# Mutations in a minibinder against a Chryseobacterium lipocalin-like protein

The target was a lipocalin-like domain-containing protein from Chryseobacterium.

Target sequence: MKKLLFTVFTVLSFIGCSNHDDENTQTTSNPVTTQYFHPPTWIQGKWQKDGTSLYKFTNDDFYTIAGSIETSYKSILQQGASLGATSSVPETISETVYEFTIKSGSTNAEYKFKKINSTKIEWVNYPYASTVGAFYLTKQ

Starting binder: DDEEDIIIIIIYIFIELASFISPSSIVAAVDEMIKEYSSSVSSSTREILKRILTLVESGQFDKLETLIEELVERRKRRQ

Structure prediction before any mutation:
């Protein structure tokens, strides 16, 4: 929890120091068409709990939803990369599991989802599941 | 119950998102969620939502983390 607040400051600092990635230890470059997310078809769509939309997956992106505001992690990672931050999304993909880690500079956010059926998934690593119970999302 | 569980989830999502976006963007997201949610929830839940907005607007994310721990502990006592 404390790490989240520190991480926000770290990301903002990198944004203020923008450089192209061709300058130092970056790999070959940021390809113009780097695709970070490869969500399997079964997770694509908008997902809600008790009528509240929370997450969206497309064929190439992951979003957090707050009412009419949809925040694209692809856009966040592209902006970070253009400013020289290391940006990547290691993924494990199967017919029943989608696990990924959003890496942006020193920030890491891990997500694991499991398919329950065609309209229901579990957010497996929801941190309070041991207290409030398993967290399920329903497709909109 | 369902309202309290949803609030815990919402706070966690905003704390996680705050690792990636600006404080003003978080304020906008919280305000949007409050607009959408407040008419369908209890008055006690609306007060929690107002408290969340105040903490986010003033940049007090450490107190937002304290709030989520308080709510989780309350939920644990209910079993």
């Amino acid at each position: 929890m404390k790490k989240l607040l520190f991480t926000v400051f770290t990301v903002l600092s990198f944004i203020g120091c923008s450089n192209h990635d061709d300058e130092n230890t970056q790999t070959t470059s940021n390809p113009v068409t780097t695709q970070y997310f490869h969500p399997p078809t079964w997770i694509q769509g908008k997902w809600q709990k008790d009528g509240t939309s929370l997450y969206k997956f497309t064929n190439d992106d992951f979003y957090t939803i707050a009412g009419s505001i949809e925040t694209s992690y692809k856009s966040i990672l592209q902006q970070g990369a253009s400013l020289g931050a290391t940006s990547s999304v290691p993924e494990t993909i199967s017919e029943t599991v989608y696990e990924f880690t959003i890496k942006s500079g020193s920030t890491n956010a891990e997500y694991k989802f499991k398919k329950i059926n065609s309209t229901k998934i579990e957010w497996v690593n929801y941190p309070y599941a041991s207290t409030v119970g398993a967290f399920y999302l329903t497709k909109q | 119950d369902d309202e309290e569980d949803i609030i815990i989830i919402i706070i966690y999502i905003f704390i996680e998102l705050a690792s990636f976006i600006s404080p003003s963007s978080i304020v906008a997201a919280v305000d949007e969620m409050i607009k959408e949610y407040s008419s369908s929830v209890s008055s006690s839940t609306r007060e929690i939502l107002k408290r969340i907005l105040t903490l986010v607007e003033s940049g007090q994310f450490d107190k937002l983390e304290t709030l989520i721990e308080e709510l989780v502990e309350r939920r644990k006592r209910r079993q």

All structures and outcomes were computed rather than measured, with each effect judged by comparing predicted complexes.

## S58R

The starting binder served as the template, the best design so far. Its S58, in helix 3, had no stable contact with the target. S58R left predicted affinity essentially unchanged and was not kept. Arginine found no partner either, despite its longer reach.

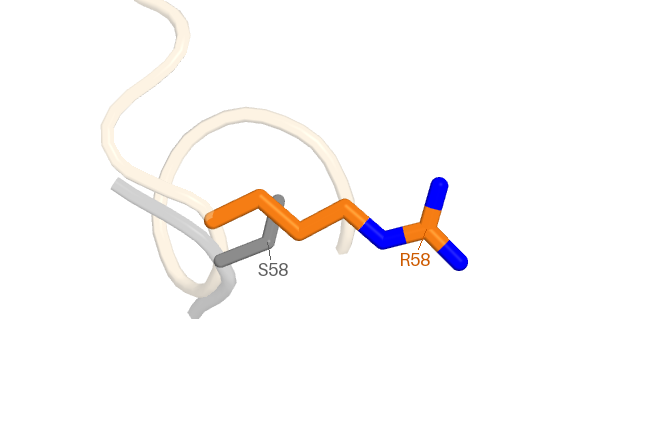
S58R, with the old side chain gray and the new one orange; target residues, blue in these close-ups, are too distant to appear. Each close-up shows one of several predicted models, with close polar atoms joined by dashes; the text goes by what most predictions agree on, which may be fewer bonds.

## F20D and D62N

Binder F20, in helix 1, lay against target Y73, I76, I102, S104, T107 and A109, while D62 in helix 4 grazed target L5. Predicted affinity decreased sharply with the two mutations, and the candidate could not be placed with confidence. Putting a charged carboxylate in a largely hydrophobic site was the likelier cause.

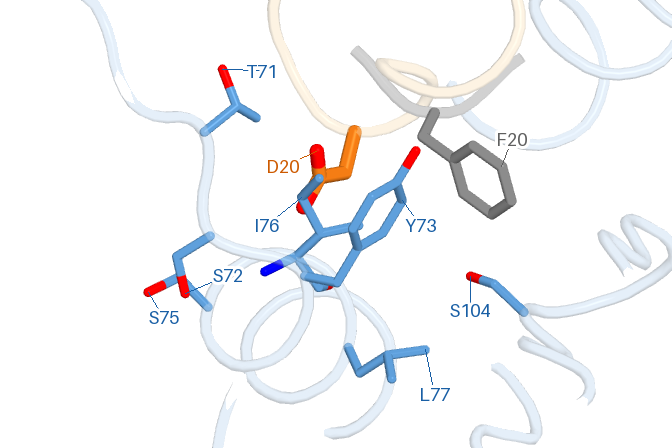
F20D overlaid on the template's pose, near target Y73, I76 and S104.

## D62S

This candidate changed only binder D62, which brushed target L5. There was no appreciable change in predicted affinity, and the template stood. Serine made no lasting contact, the pose shifted, and binder L17 reached target Y73. The aspartate seemed dispensable, which pointed further to F20D in the preceding candidate.

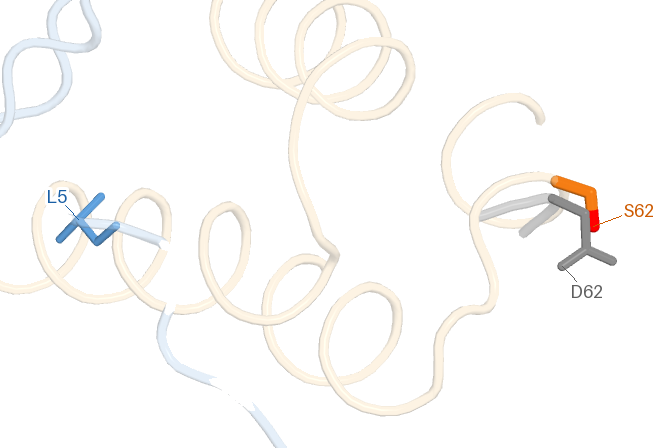
D62S beside target L5.

## E65Q

Binder E65, in helix 4, rested against target M1. With glutamine in its place, predicted affinity held level, so the mutation was set aside. Q65 only skimmed target Y128, suggesting that neither the charge nor the M1 contact mattered much.

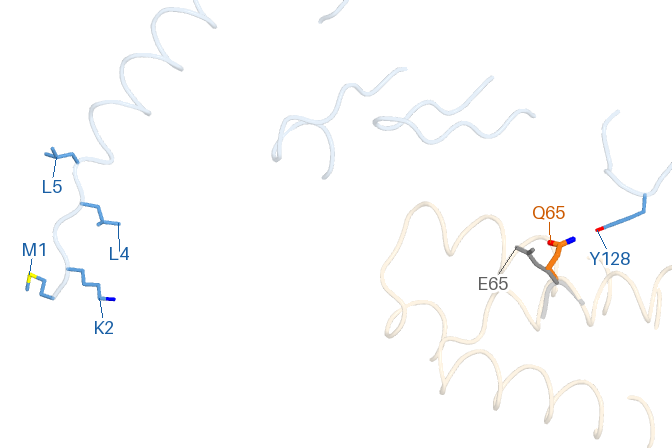
E65Q with target M1, L4 and Y128.

## I8Q and F61Q

Binder I8 in helix 1 packed against target Y128, and F61 in helix 4 lightly touched target L5. Replacing both with glutamine caused a large decrease in predicted affinity. The pose moved, Q8 hydrogen-bonded to target Y126, and Q61 had no steady partner. The bond may have been a poor substitute for nonpolar packing, though losing F61 could also have disturbed the binder's fold.

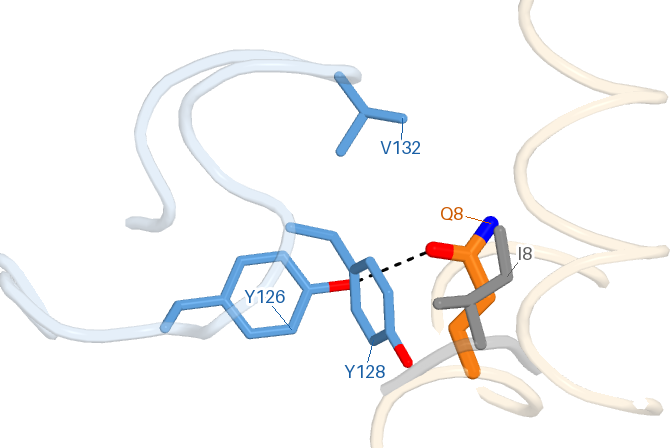
I8Q near target Y126, Y128 and V132.

## A29G

In helix 2, binder A29 made glancing contact with target A66 and I69. Predicted affinity was about the same for A29G, which was not retained. Glycine kept those faint contacts, and binder L17 gained one with target Y73. The methyl group apparently contributed little.

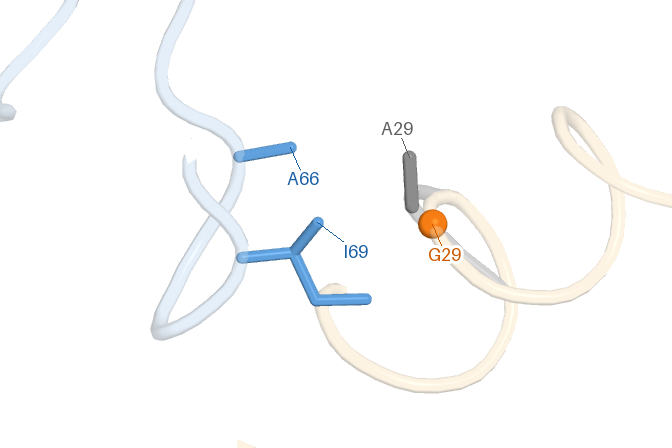
A29G beside target A66 and I69.

## I8T and I68F

Binder I8 and I68, from helices 1 and 4, both leaned on target Y128. The candidate showed a decrease in predicted affinity. F68 still met that ring, but T8 merely grazed target Y126. In a shifted pose, new contacts appeared elsewhere, while binder M33 lost target A66 and binder V72 lost target T131. Threonine may have been too small and polar to replace isoleucine, although the bulkier F68 could share responsibility.

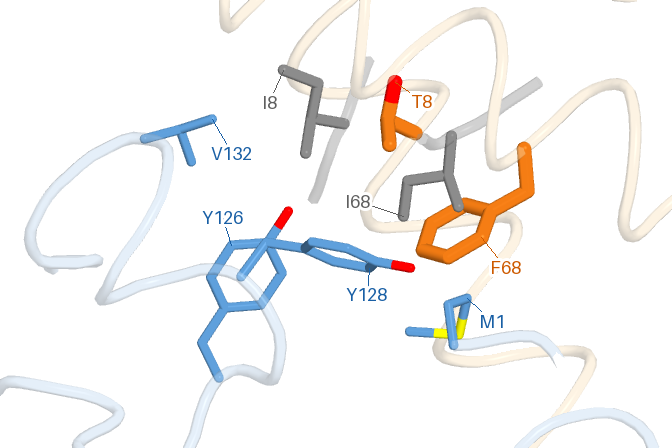
I8T and I68F among target Y126, Y128 and V132.

## I15N and E69I

Binder I15 in helix 1 contacted target L4, whereas E69 in helix 4 had no regular partner. Together, the mutations decreased predicted affinity steeply. Neither new residue engaged the target, and the pose changed. Asparagine gave up a nonpolar contact and generally suits helices poorly, but its effect could not be separated from that of E69I.

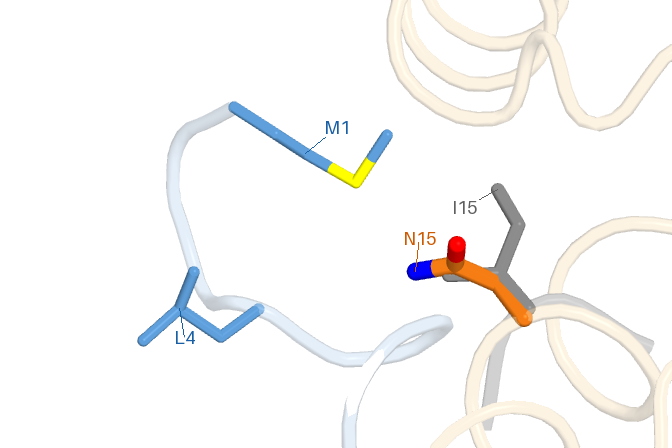
I15N near target M1 and L4.

## I6R and V72T

In helix 1, binder I6 lay against target K49; in helix 4, V72 touched target Y128 and T131. Predicted affinity decreased for this pair. R6 hydrogen-bonded to the backbone of target D50, and T72 kept Y128 but lost T131. Both mutations made a nonpolar contact residue polar, and the new bond perhaps failed to repay the lost packing.

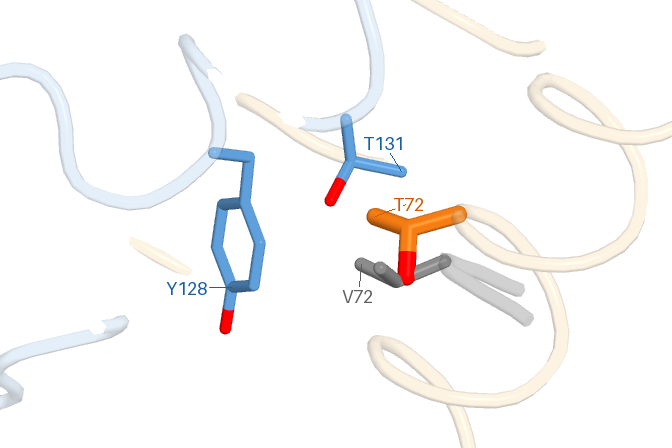
V72T beside target Y128 and T131.

## E32S

Binder E32, in helix 2, hydrogen-bonded to the backbone and side chain of target S68 and packed against target I69. Serine here increased predicted affinity, and the candidate became the template. S32 preserved those interactions and added a hydrogen bond to the backbone of target A66. A short, uncharged side chain probably fitted this turn more closely, and its hydroxyl could donate hydrogen bonds as well as accept them.

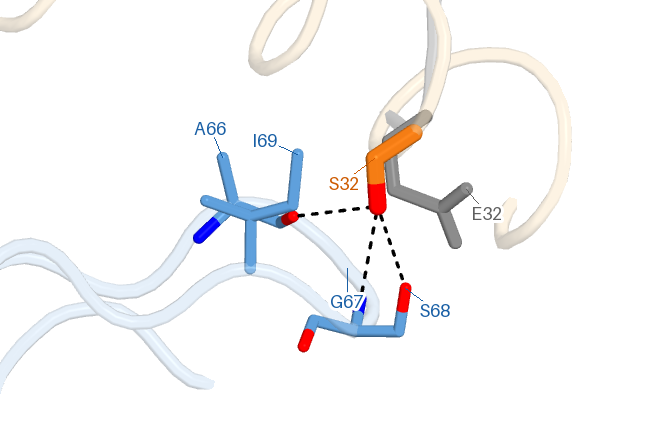
E32S against target A66, G67, S68 and I69.

## V72I and K76Y

Both sites lay in binder helix 4, where V72 contacted target Y128 and T131, and K76 also met T131. A decrease in predicted affinity followed their mutation. Y76 spanned target T131 and V132, but I72 lost T131 and binder R75 lost V132. The added bulk may have displaced existing contacts. Both replacements of V72 had now lost T131, though neither was tested alone.

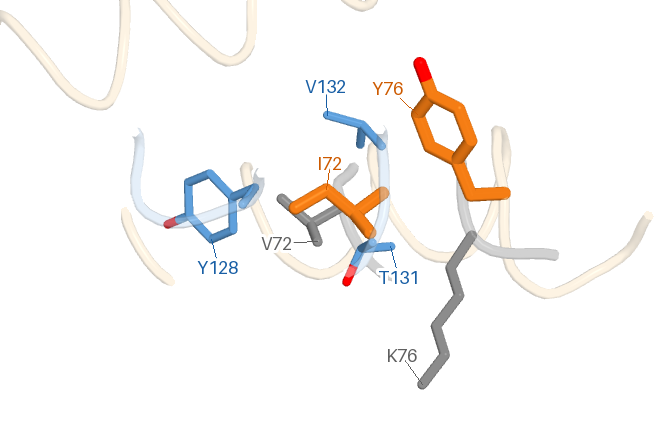
V72I and K76Y with target Y128, T131 and V132.

## E16N and L17T

In binder helix 1, E16 brushed target A109 and Y111, and L17 rested on target T71. This candidate's predicted affinity decreased greatly. N16 skimmed target Y73 and Y111, while T17 exchanged its packing for a hydrogen bond to Y73. Lost nonpolar surface was one plausible cause; another was that both new residues favor a helix less than the originals.

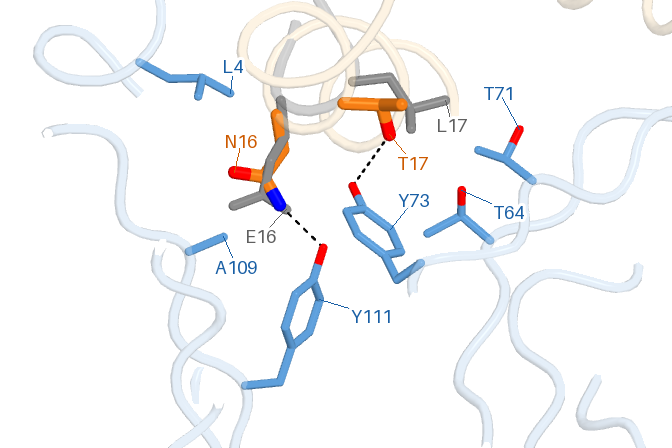
E16N and L17T near target T71, Y73, A109 and Y111.

## I8T and F20K

These mutations replaced binder I8, the partner of target Y128, and F20, which occupied the site lined by target Y73, I76 and I102. The decrease in predicted affinity was large, and no reliable pose emerged. As with aspartate, a charge at position 20 seemed poorly suited to these nonpolar surroundings, although I8T may have added to the loss.

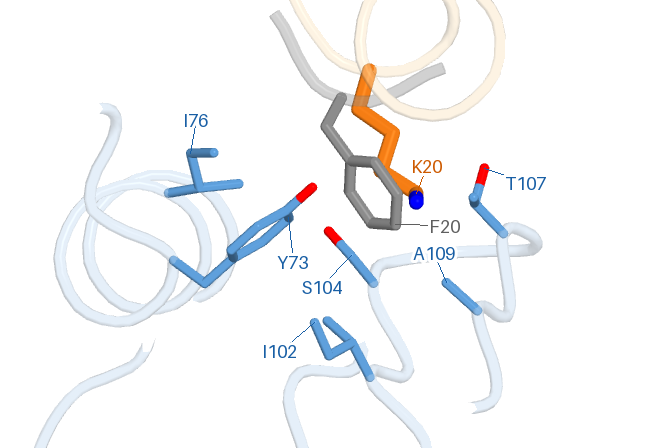
F20K overlaid on the template's pose, among target Y73, I76, I102 and A109.

## D2W

Binder D2, at the start of helix 1, sat near the like charge of target D50. Tryptophan made little difference to predicted affinity and was not adopted. It only grazed D50, and binder E69 picked up target M1. Any repulsion at this edge was probably weak.

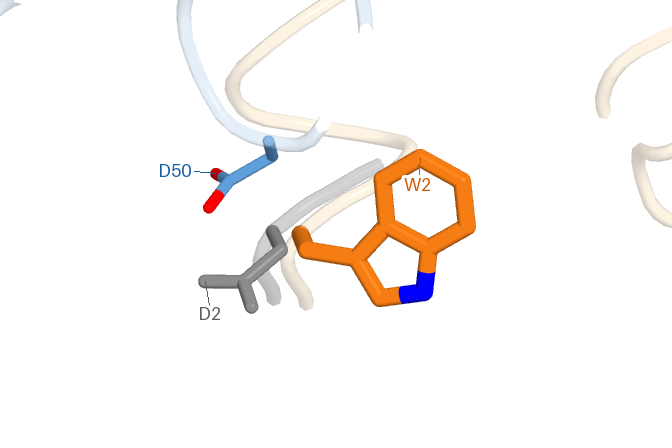
D2W beside target D50.

## I9Y and I15L

In the current template's helix 1, I9 packed against target L54, Y126 and F135, while I15 had no persistent contact. Predicted affinity increased, and both mutations joined E32S in the template. Y9 kept the old partners, added target K49 and hydrogen-bonded to target D50; L15 reached target F6. Nearby, binder D5 gained target V132, binder Y12 gained Y126, and binder I6 moved from K49 to D50.

Tyrosine plausibly suited a hydrophobic site with a polar rim, while leucine offered a nonpolar side chain that favors helices. Neither mutation could be credited alone.

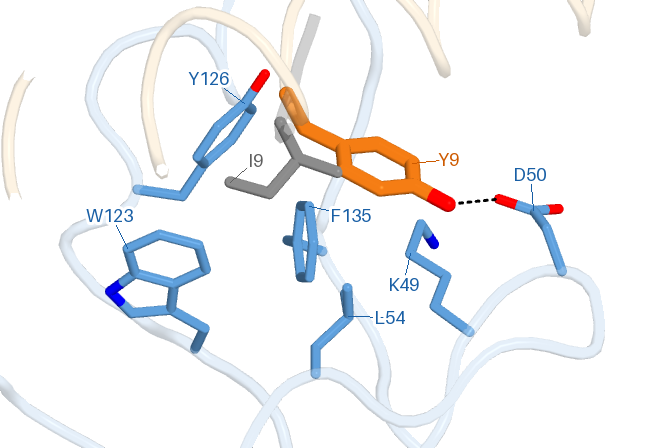
I9Y among target K49, D50, L54, Y126 and F135.

## L17Q and S19R

Along binder helix 1, L17 contacted target T64 and T71, and S19 made a backbone hydrogen bond with target T107. The pair decreased predicted affinity. Q17 hydrogen-bonded to target T64 and Y73 but lost T71, while R19 lay against T107 and bonded to the backbone of target N108. As with L17T, new polar interactions may not have compensated for the leucine, though S19R could also have contributed.

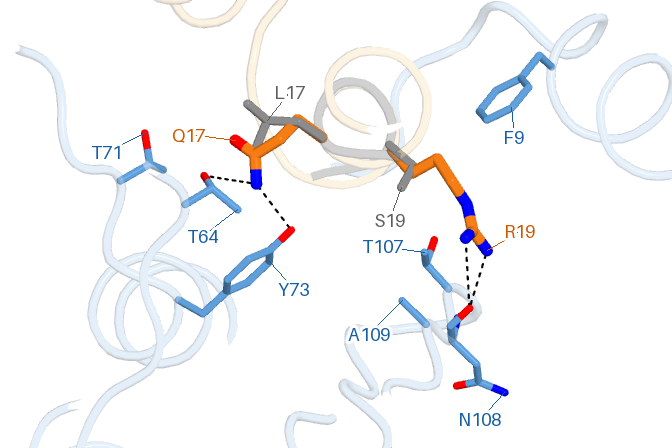
L17Q and S19R with target T64, T71, Y73, T107 and N108.

## T66R and R78Q

Neither T66 nor R78, both in binder helix 4, made steady contact with the target. Predicted affinity scarcely moved when they were mutated, and the template was retained. The replacements also stayed clear of the interface, which likely explained the tolerance.

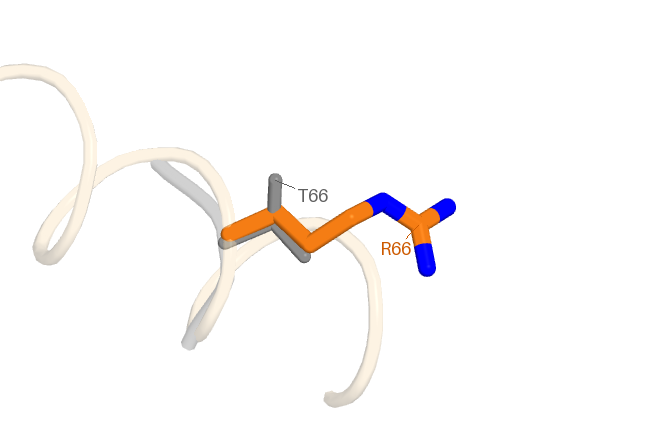
T66R, with no target residue near enough to draw.

## I8F

Here binder I8, still against target Y128, was mutated alone. Phenylalanine produced a large decrease in predicted affinity. Although F8 touched both target Y126 and Y128, the pose shifted. Binder D5, I6 and Y9 lost target V132, D50 and K49, respectively, and binder D2 again approached the like charge of D50. Taken with the glutamine and threonine candidates, this suggested that the site required isoleucine's size and shape as well as its hydrophobicity.

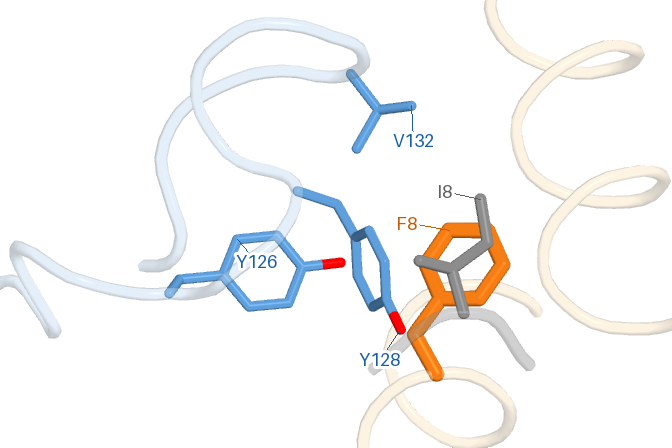
I8F near target Y126, Y128 and V132.

## F20W and I68D

Binder F20 filled the site around target Y73, I76 and I102, and binder I68 packed against target Y128. The two mutations left predicted affinity roughly where it was and were not carried forward. W20 retained all of phenylalanine's partners and added target N108, whereas D68 only brushed Y128; binder Y12, S19 and E36 also lost contacts. The site apparently accepted a larger aromatic ring, although a gain there might have masked a loss at position 68.

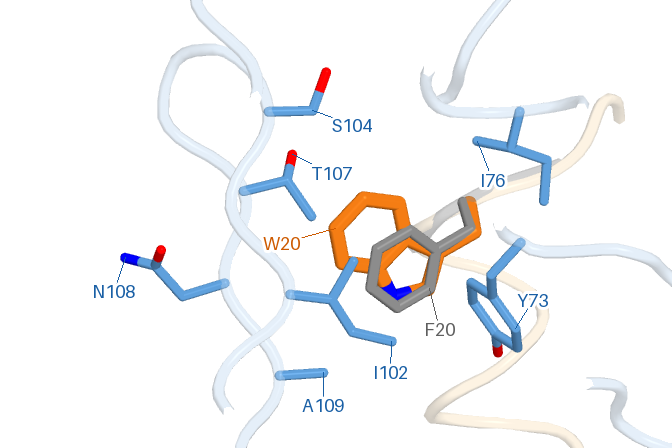
F20W among target Y73, I76, I102, T107 and N108.

## The final design and the target's preferences

The best design carried I9Y, I15L and E32S. Its predicted affinity showed a large increase over the starting binder, and its interface was modelled with confidence.

Final binder: DDEEDIIIYIIYIFLELASFISPSSIVAAVDSMIKEYSSSVSSSTREILKRILTLVESGQFDKLETLIEELVERRKRRQ

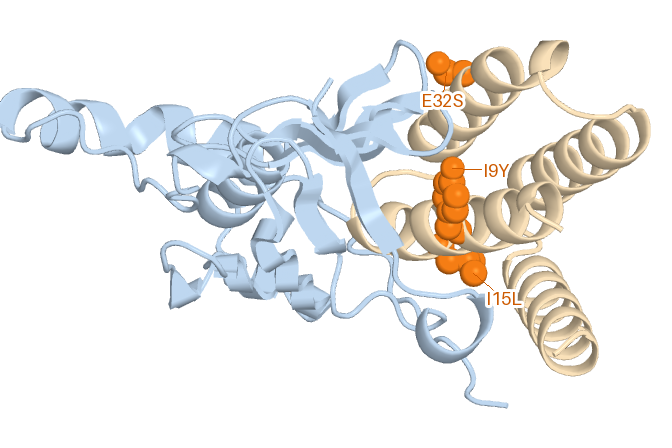
The final complex, with the target pale blue, the binder pale orange and the mutated side chains as orange spheres.

The predictions favored a mostly nonpolar helix 1 as the core of the interface. They preferred isoleucine at binder position 8 against target Y128, and an aromatic ring at 20 against target Y73, I76 and I102. Paired mutations supported tyrosine at 9, reaching target D50, and leucine at 15 and 17. Binder Y12 and I13 also packed against target W123 but were never varied. In helix 2, a small hydroxyl side chain at 32 suited the target's turn from A66 to I69. In helix 4, the evidence leaned toward keeping valine at 72, against target Y128 and T131.

Binder positions 2, 29, 58, 62, 65, 66 and 78 tolerated the changes tried without a predicted benefit. The predictions argued against charge at position 20, a bulky ring at 8, and trading nonpolar packing along helix 1 for hydrogen bonds. Where new hydrogen bonds accompanied an increase in predicted affinity, the mutated residue had also kept its existing packing.